Side-chain swaps in a nanobody against a DUF3572 protein

The target was a DUF3572 domain-containing protein from Hyphomicrobiales. Its site was a mostly helical surface that mixed hydrophobic side chains with small polar and charged ones.

Target sequence: MKDITRPTSRTAGATKSTPDAETLAVSALSFIASDPVLMPRFLAMSGIEASDIRRAAAEPGFLAGVLNFLLAHEPSLMAFCEATGSDPAQVGRAAQMLPGGDGSFDRST

Starting nanobody: EVQLVESGGGLVQTGDSLRLSCAASGSKEELLFSAWFRQAPGKQRELVARVMLDGKIGYADFAKVRFTISRDTAKQTVYLQMSSLRPEDTAVYYCAVLEGIDFYWGQGTQVTVSS

Backbone model:
């Protein structure tokens, strides 16, 4: 009676060049980390000590947290979107596609 | 402090392959991620591919089929294998790494694909 198989199907995108949510989140992390003001603020708001960043980056939800940091501060979000050609709705969608729980990474490794 | 040296760029023809290398020196700790970006004239810099500390790899959509990122952690070197190159791949390709909380860019290497 239970769903015996739940295929991990890739959703076909309708847009021609939309980056996936993980790719956008790494782009956001690069933007934050290259900014001497944003990186300390991200760590403080996320509760991450600088010495723990490697462990934190391995945890589920880290990448969504990166995007949520930008989403929580409109000037930083707008600066990121201008620098990368992204739009704020795209960032918001990506954060929702990257839940803090399991199952959002779905690439086999 | 980390220094990044890109190499492998050049002038090639449509359909050719190139392998870019980025050697990191002066690193005092493991890199959280390594990535390739590119910037064509008049365009914004865009992520091409990245590899995380745990080895997870990701690509921009335009790169998924034709490009492969790989890493040699013993040499602290990241590679970008580019196949089936097209004129629209013409750009300066930049290596970037995050070491702890410190972000570094390479100087860039020019890739030019002629028709």
């Amino acid at each position: 009676m239970k769903d015996i198989t739940r295929p991990t199907s890739r959703t076909a995108g309708a847009t021609k060049s939309t980056p996936d949510a993980e790719t956008l989140a790494v782009s956001a992390l690069s933007f934050i980390a290259s900014d001497p003001v944003l990186m300390p603020r991200f760590l403080a708001m996320s509760g991450i000590e600088a010495s723990d960043i490697r462990r934190a980056a391995a945890e589920p939800g880290f990448l969504a947290g990166v995007l949520n940091f930008l989403l929580a501060h409109e000037p930083s979000l707008m600066a990121f979107c201008e620098a990368t050609g992204s739009d704020p709705a795209q960032v918001g969608r990506a954060a929702q596609m990257l839940p803090g729980g399991d199952g959002s990474f779905d690439r086999s490794t | 402090e980390v220094q990044l040296v890109e190499s492998g760029g050049g002038l090639v023809q449509t359909g050719d392959s190139l392998r870019l290398s980025c050697a990191a020196s002066g690193s005092k700790e493991e890199l959280l991620f390594s990535a390739w970006f590119r910037q064509a004239p008049g365009k914004q810099r865009e992520l091409v591919a990245r590899v995380m500390l745990d080895g997870k790899i990701g690509y921009a959509d335009f790169a998924k089929v034709r490009f492969t990122i790989s890493r040699d952690t013993a040499k602290q070197t990241v590679y970008l294998q580019m196949s089936s190159l097209r004129p629209e791949d013409t750009a300066v390709y930049y290596c970037a790494v995050l070491e702890g909380i410190d972000f570094y860019w390479g100087q860039g290497t020019q890739v030019t694909v002629s028709s």

All structures and effects described here were model predictions, and none was tested experimentally. Residues were numbered sequentially along each chain, without an antibody scheme. Each mutant was made from, and compared with, the best design so far, called the parent sequence.

1. Gly100Pro replaced a glycine in the binder's CDR3 that only grazed target Ile53. After this swap, the binder showed a large loss in predicted affinity relative to the parent sequence. No reliable bound structure emerged. Proline restricts the backbone far more than glycine does, so it may have blocked a loop shape needed for docking.

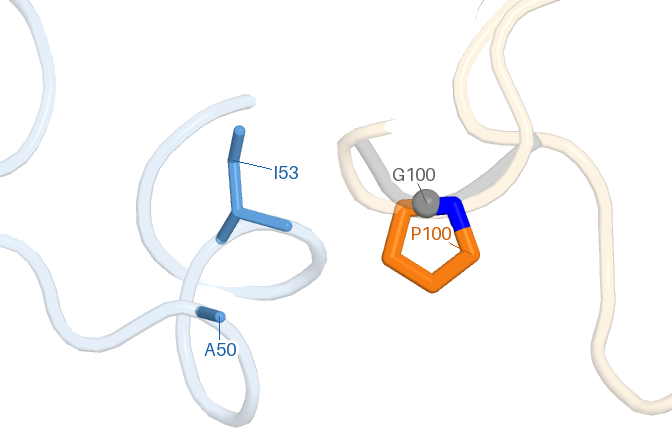
Gly100Pro is shown near target Ala50 and Ile53, with the old residue in gray, the new one in orange and target residues in blue. Each close-up shows one of several predicted models, with close polar atoms joined by dashes; the text goes by what most predictions agree on, which may be fewer bonds.

2. Phe103Trp enlarged a CDR3 ring that rested against target Ser30, Ala33 and Ser34. With tryptophan in place, the modelled binder appeared to underperform the parent sequence. Its position on the target became uncertain, possibly because the double ring fitted poorly against this helical patch of small residues.

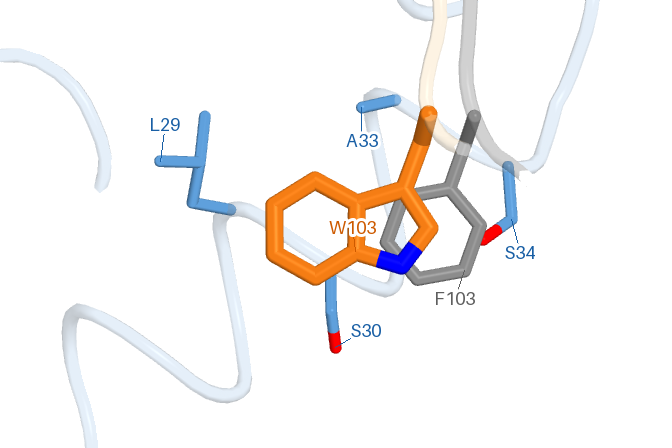
Phe103Trp is shown with target Leu29, Ser30, Ala33 and Ser34.

3. Leu32Ala shortened a CDR1 side chain that lay against target Arg54 and Ala57. Computationally, this mutant bound far less favorably than the parent sequence. It could not be placed with confidence. Alanine's lone methyl group probably fell short of the surface that leucine had covered.

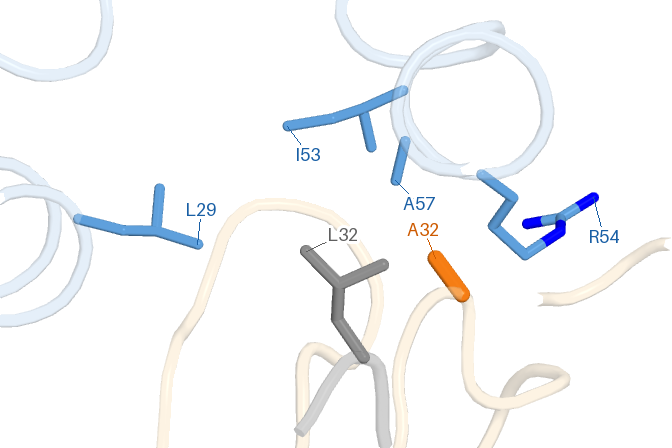
Leu32Ala is shown with target Leu29, Ile53, Arg54 and Ala57.

4. Phe33Leu, Gly100Ser and Phe103Tyr came together. In CDR1, Phe33 had contacted target Leu29 and Ser30; in CDR3, Gly100 had grazed target Ile53, and Phe103 had covered target Ser30, Ala33 and Ser34. The target was predicted to be engaged about as well as by the parent sequence, which was retained. Leu33 met target Val26, Ser100 brushed target Ala50 and Ile53, and Tyr103 kept the old ring's contacts while adding a hydrogen bond to target Ser30. Gains and losses may have cancelled.

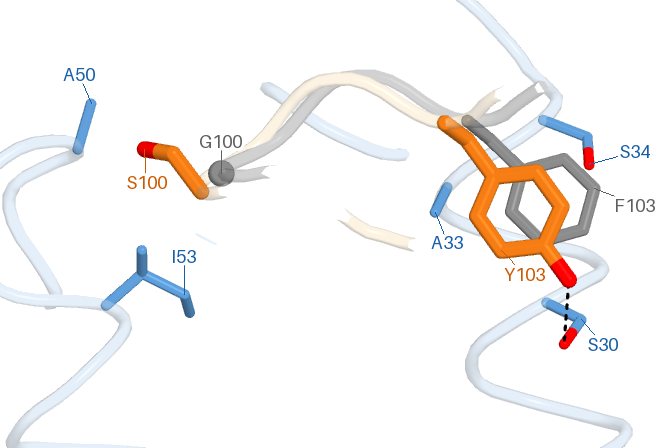
Phe103Tyr and Gly100Ser are shown with target Ser30, Ala33, Ser34, Ala50 and Ile53.

5. Arg50Ile removed a CDR2 arginine that formed a salt bridge with target Glu22 and leaned on target Val26. The swap improved predicted binding, and this mutant became the parent sequence. Ile50 kept the Val26 contact without the salt bridge, and binder Leu98 lost its contact with target Leu29. A branched hydrocarbon may have suited the valine, but the contacts alone did not explain the gain.

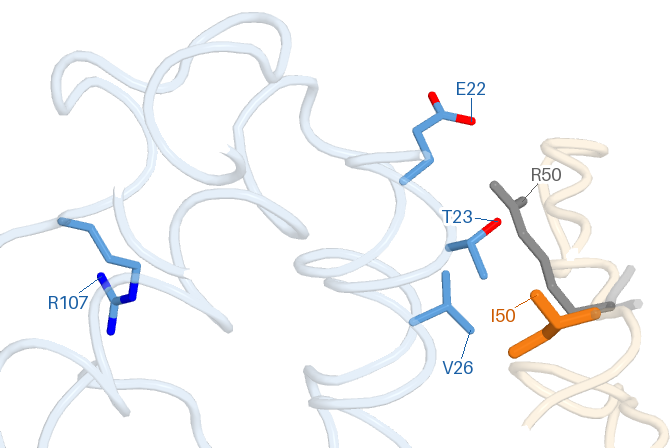
Arg50Ile is shown with target Glu22, Thr23, Val26 and Arg107.

6. Ile50Arg restored the arginine, while Ile101Thr and Phe103Thr put two threonines in CDR3. Binder Ile50 had touched target Val26, Ile101 target Met39 and Ala50, and Phe103 target Ala33 and Ser34. With these swaps applied, expected binding was greatly reduced. No dependable pose was found. The smaller, more polar threonines plausibly removed too much hydrophobic surface, though no single swap could be blamed.

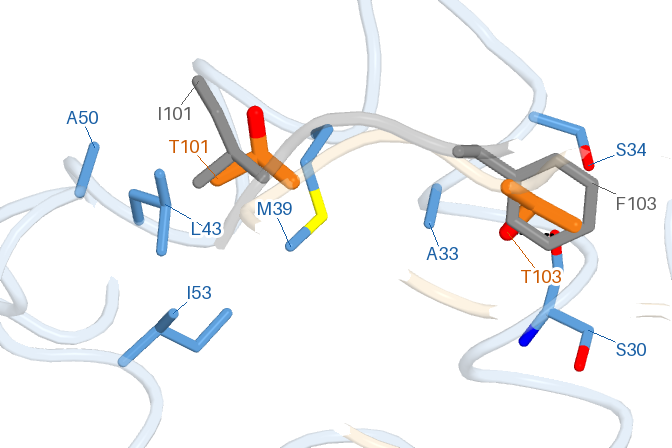
Ile101Thr and Phe103Thr are shown with target residues including Ala33, Ser34, Met39 and Ala50.

7. Ile50Arg was next combined with Ile101Val and Phe103Met, replacing the same side chains that faced target Val26, Met39, Ala50, Ala33 and Ser34. After these swaps, the binder showed a gain in computed affinity, and all three entered the parent sequence. Arg50 regained its salt bridge with target Glu22, Val101 nestled among target Met39, Leu43, Ala50 and Ile53, and Met103 lay on target Ser30 and Ala33. Binder Leu32, Phe33 and Gln44 added contacts with target Ile53, Val26 and Ala83, respectively. The slimmer but still nonpolar CDR3 pair may have let the binder seat better, although their contributions were not separated.

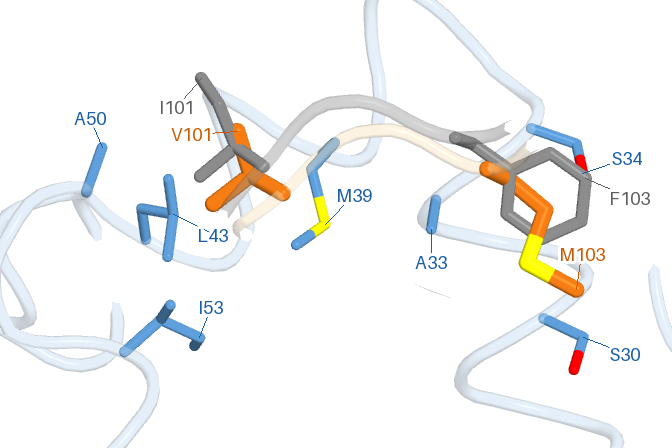
Ile101Val and Phe103Met are shown with target residues including Ser30, Ala33, Met39, Leu43 and Ile53.

8. Leu53Asn put a polar amide in place of a CDR2 leucine that rested on target Arg54. With it in place, the modelled binder appeared to match the parent sequence, and the swap was not kept. Asn53 made no persistent target contact, which suggested that the leucine's contact had been worth little.

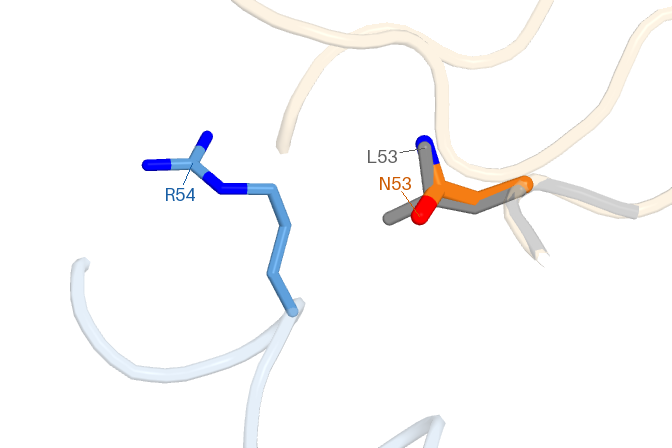
Leu53Asn is shown with target Arg54.

9. Leu98Asn made the same chemical change in CDR3, where the leucine touched target Leu29. Computationally, this mutant bound much less favorably than the parent sequence. Its docking was unresolved. Asparagine is close to leucine in size, so the likely cost was a polar group in hydrophobic surroundings, either at the interface or within the binder.

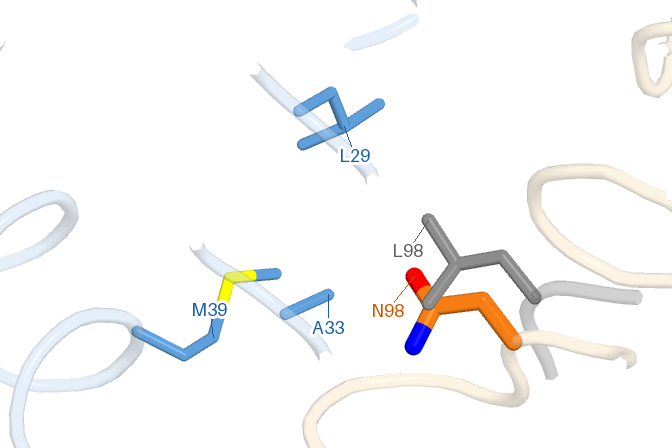
Leu98Asn is shown with target Leu29, Ala33 and Met39.

10. Phe33Leu, now alone, replaced the CDR1 ring that spanned target Val26, Leu29 and Ser30. With leucine there, the target was predicted to be engaged better, and the mutant became the parent sequence. Leu33 touched only target Val26. Binder Arg50 gained packing against target Glu22 and a hydrogen bond to target Thr23, while binder Met52 left Val26 and binder Lys56 lost a salt bridge with Glu22. The smaller side chain perhaps allowed a closer fit around the arginine.

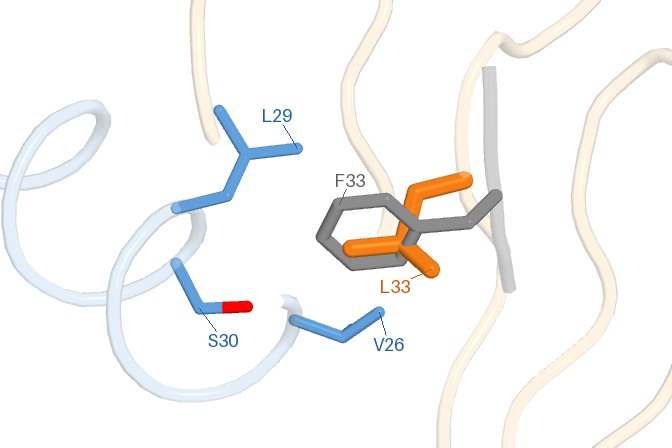
Phe33Leu is shown with target Val26, Leu29 and Ser30.

11. Glu30Phe, Arg50Lys and Lys56Glu altered three charged binder residues. Glu30, in CDR1, had formed a salt bridge with target Arg54; in CDR2, Arg50 had engaged target Glu22, Thr23 and Val26, and Lys56 had skimmed Glu22. Together the swaps weakened predicted binding. Phe30 traded its salt bridge for packing against target Ile53 and Arg54, Lys50 kept its bridge but lost target Thr23, and Glu56 brought a negative charge near target Glu22. Repulsion and the lost polar contacts could each have contributed.

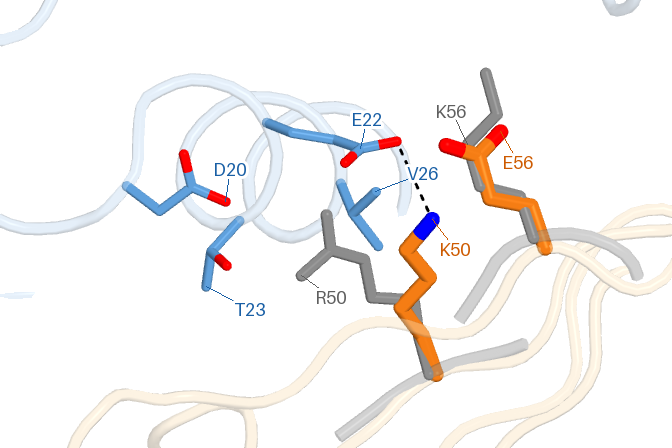
Arg50Lys and Lys56Glu are shown with target Asp20, Glu22, Thr23 and Val26.

12. Met103Thr shortened the CDR3 side chain lying across target Ser30 and Ala33. With this swap applied, expected binding was sharply reduced relative to the parent sequence. No trustworthy complex was obtained. Short, branched and partly polar, threonine probably could not cover the helix face as methionine had.

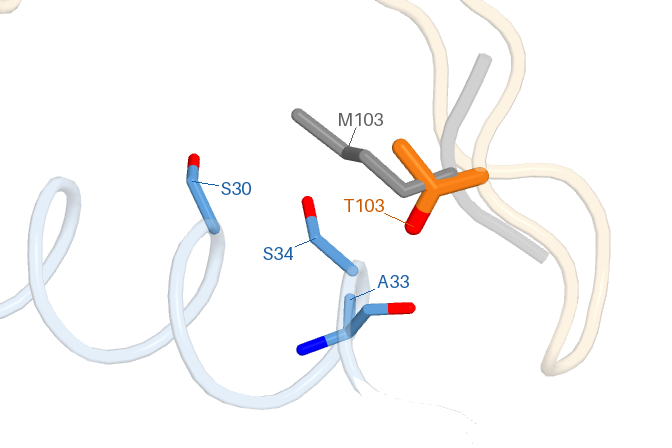
Met103Thr is shown with target Ser30, Ala33 and Ser34.

13. Glu29Leu, Tyr59Gly and Val101Ile changed one residue in each CDR. Binder Glu29 had just reached target Arg54, Tyr59 had made a backbone hydrogen bond with target Thr23, and Val101 had contacted target Met39, Leu43, Ala50 and Ile53. After these swaps, the binder showed a steep loss in predicted affinity. Its placement was uncertain. Since earlier parent sequences had accommodated Ile101, a backbone loosened by Gly59 was one plausible cause, but this was not isolated.

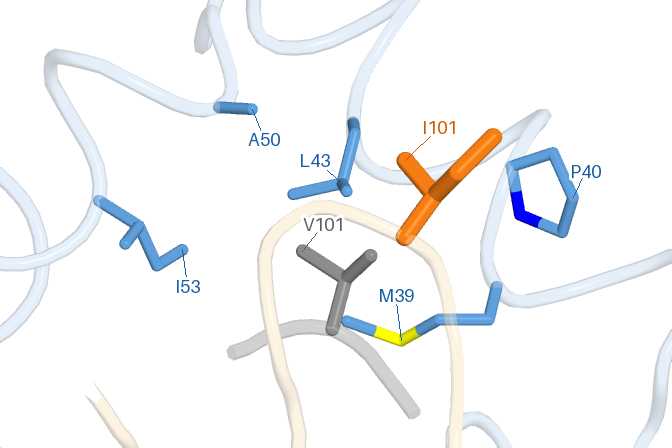
Val101Ile is shown with target Met39, Pro40, Leu43, Ala50 and Ile53.

14. Glu29Ile, Arg50Gln and Leu98Glu were combined. Binder Glu29 had lightly touched target Arg54, Arg50 had held target Glu22, Thr23 and Val26, and Leu98 had met target Leu29. With these in place, the modelled binder appeared to fall far below the parent sequence. New contacts could not be assigned. A charge beside target Leu29 may have been costly, as may the loss of the arginine's bonds, although Ile50 had earlier done well without them.

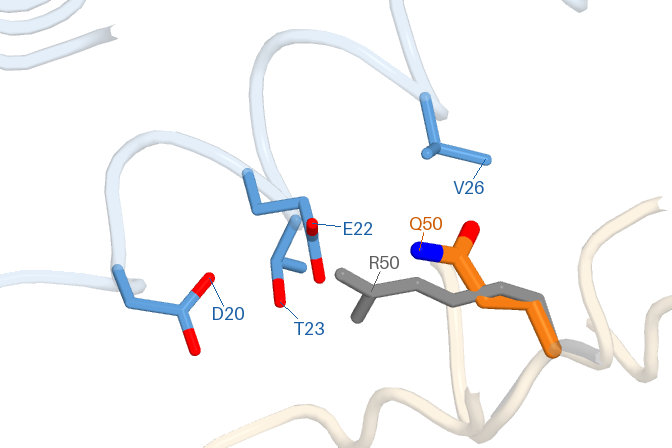
Arg50Gln is overlaid on the parent sequence's pose, with target Asp20, Glu22, Thr23 and Val26.

15. Lys56Arg lengthened a positive CDR2 side chain that scarcely reached target Glu22. Computationally, this mutant bound comparably to the parent sequence, which stayed unchanged. Arg56 formed a salt bridge with Glu22, perhaps adding little because binder Arg50 already paired with that carboxylate.

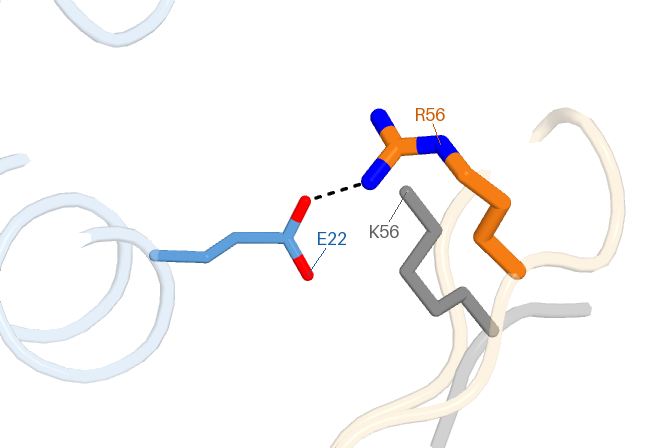
Lys56Arg is shown with target Glu22.

16. Met103Asn placed an amide where the CDR3 methionine covered target Ser30 and Ala33. The target was predicted to be engaged far worse than by the parent sequence. Asn103 kept target Ala33 and hydrogen-bonded to target Ser34 but left Ser30, while binder Arg50 lost its packing against target Glu22 and its hydrogen bond to target Thr23. The new bond apparently could not repay these losses.

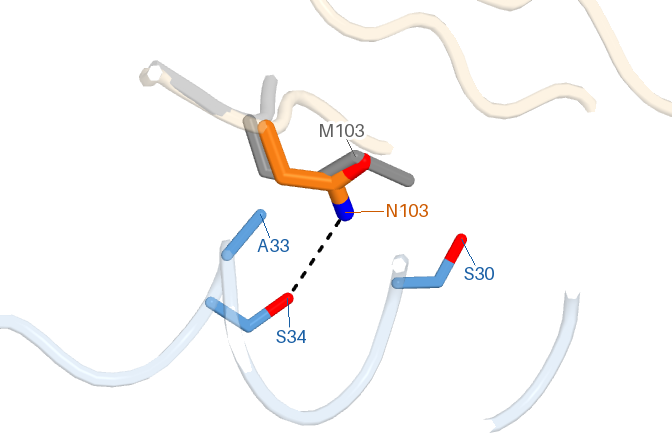
Met103Asn is shown with target Ser30, Ala33 and Ser34.

17. Leu32Phe enlarged the CDR1 leucine that sat against target Ala57. The swap greatly weakened predicted binding relative to the parent sequence, and no well-defined pose remained. Given that alanine had also fared badly here, the position seemed to need a side chain of about leucine's size and shape.

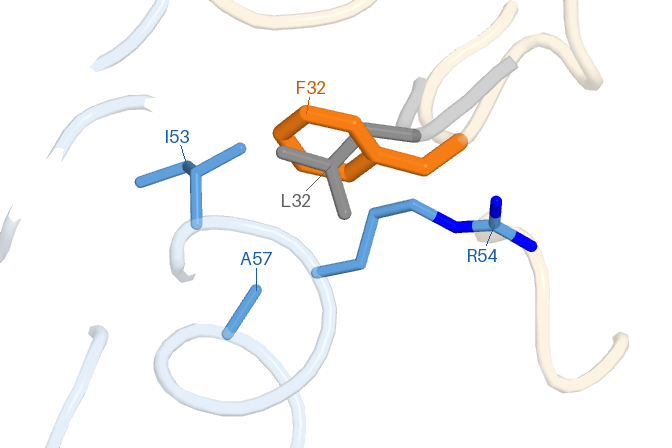
Leu32Phe is overlaid on the parent sequence's pose, with target Ile53, Arg54 and Ala57.

The best design overall was mutant 10, which differed from the start by Phe33Leu, Ile101Val and Phe103Met. It was predicted to bind far better than the starting nanobody, with a confidently modelled interface.

Final sequence: EVQLVESGGGLVQTGDSLRLSCAASGSKEELLLSAWFRQAPGKQRELVARVMLDGKIGYADFAKVRFTISRDTAKQTVYLQMSSLRPEDTAVYYCAVLEGVDMYWGQGTQVTVSS

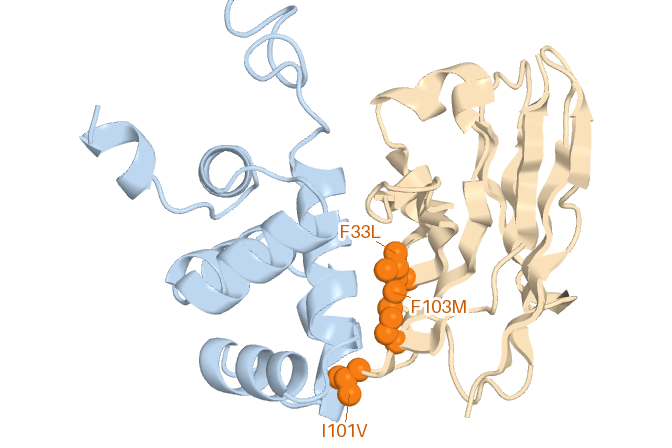
The final complex is shown with the target in pale blue, the binder in pale orange and the side chains changed from the start as orange spheres.

Against this target, the predictions favored medium-sized nonpolar side chains in CDR1 and CDR3: binder Leu32 on target Ala57, Leu33 on target Val26, Leu98 on target Leu29, Met103 across target Ser30 and Ala33, and Val101 among target Met39, Leu43, Ala50 and Ile53. Leu33 helped as a single swap, whereas Val101 and Met103 were introduced only together.

Around these, the favored design paired binder Glu30 with target Arg54, and binder Arg50 with target Glu22 and Thr23, although isoleucine also served at position 50. It kept the backbone hydrogen bond from binder Tyr59 to target Thr23. Framework residues Phe37, Gln44, Leu47 and Trp105 also made contacts but were never varied, while Leu53Asn and Lys56Arg made little difference.

The predictions disfavored short polar residues at binder positions 98 and 103, tryptophan at 103, proline at 100, and either alanine or phenylalanine at 32. A negative charge near target Glu22 was also suspect, though tried only in combination. Hydrophobic fit appeared to matter more than an added hydrogen bond or salt bridge.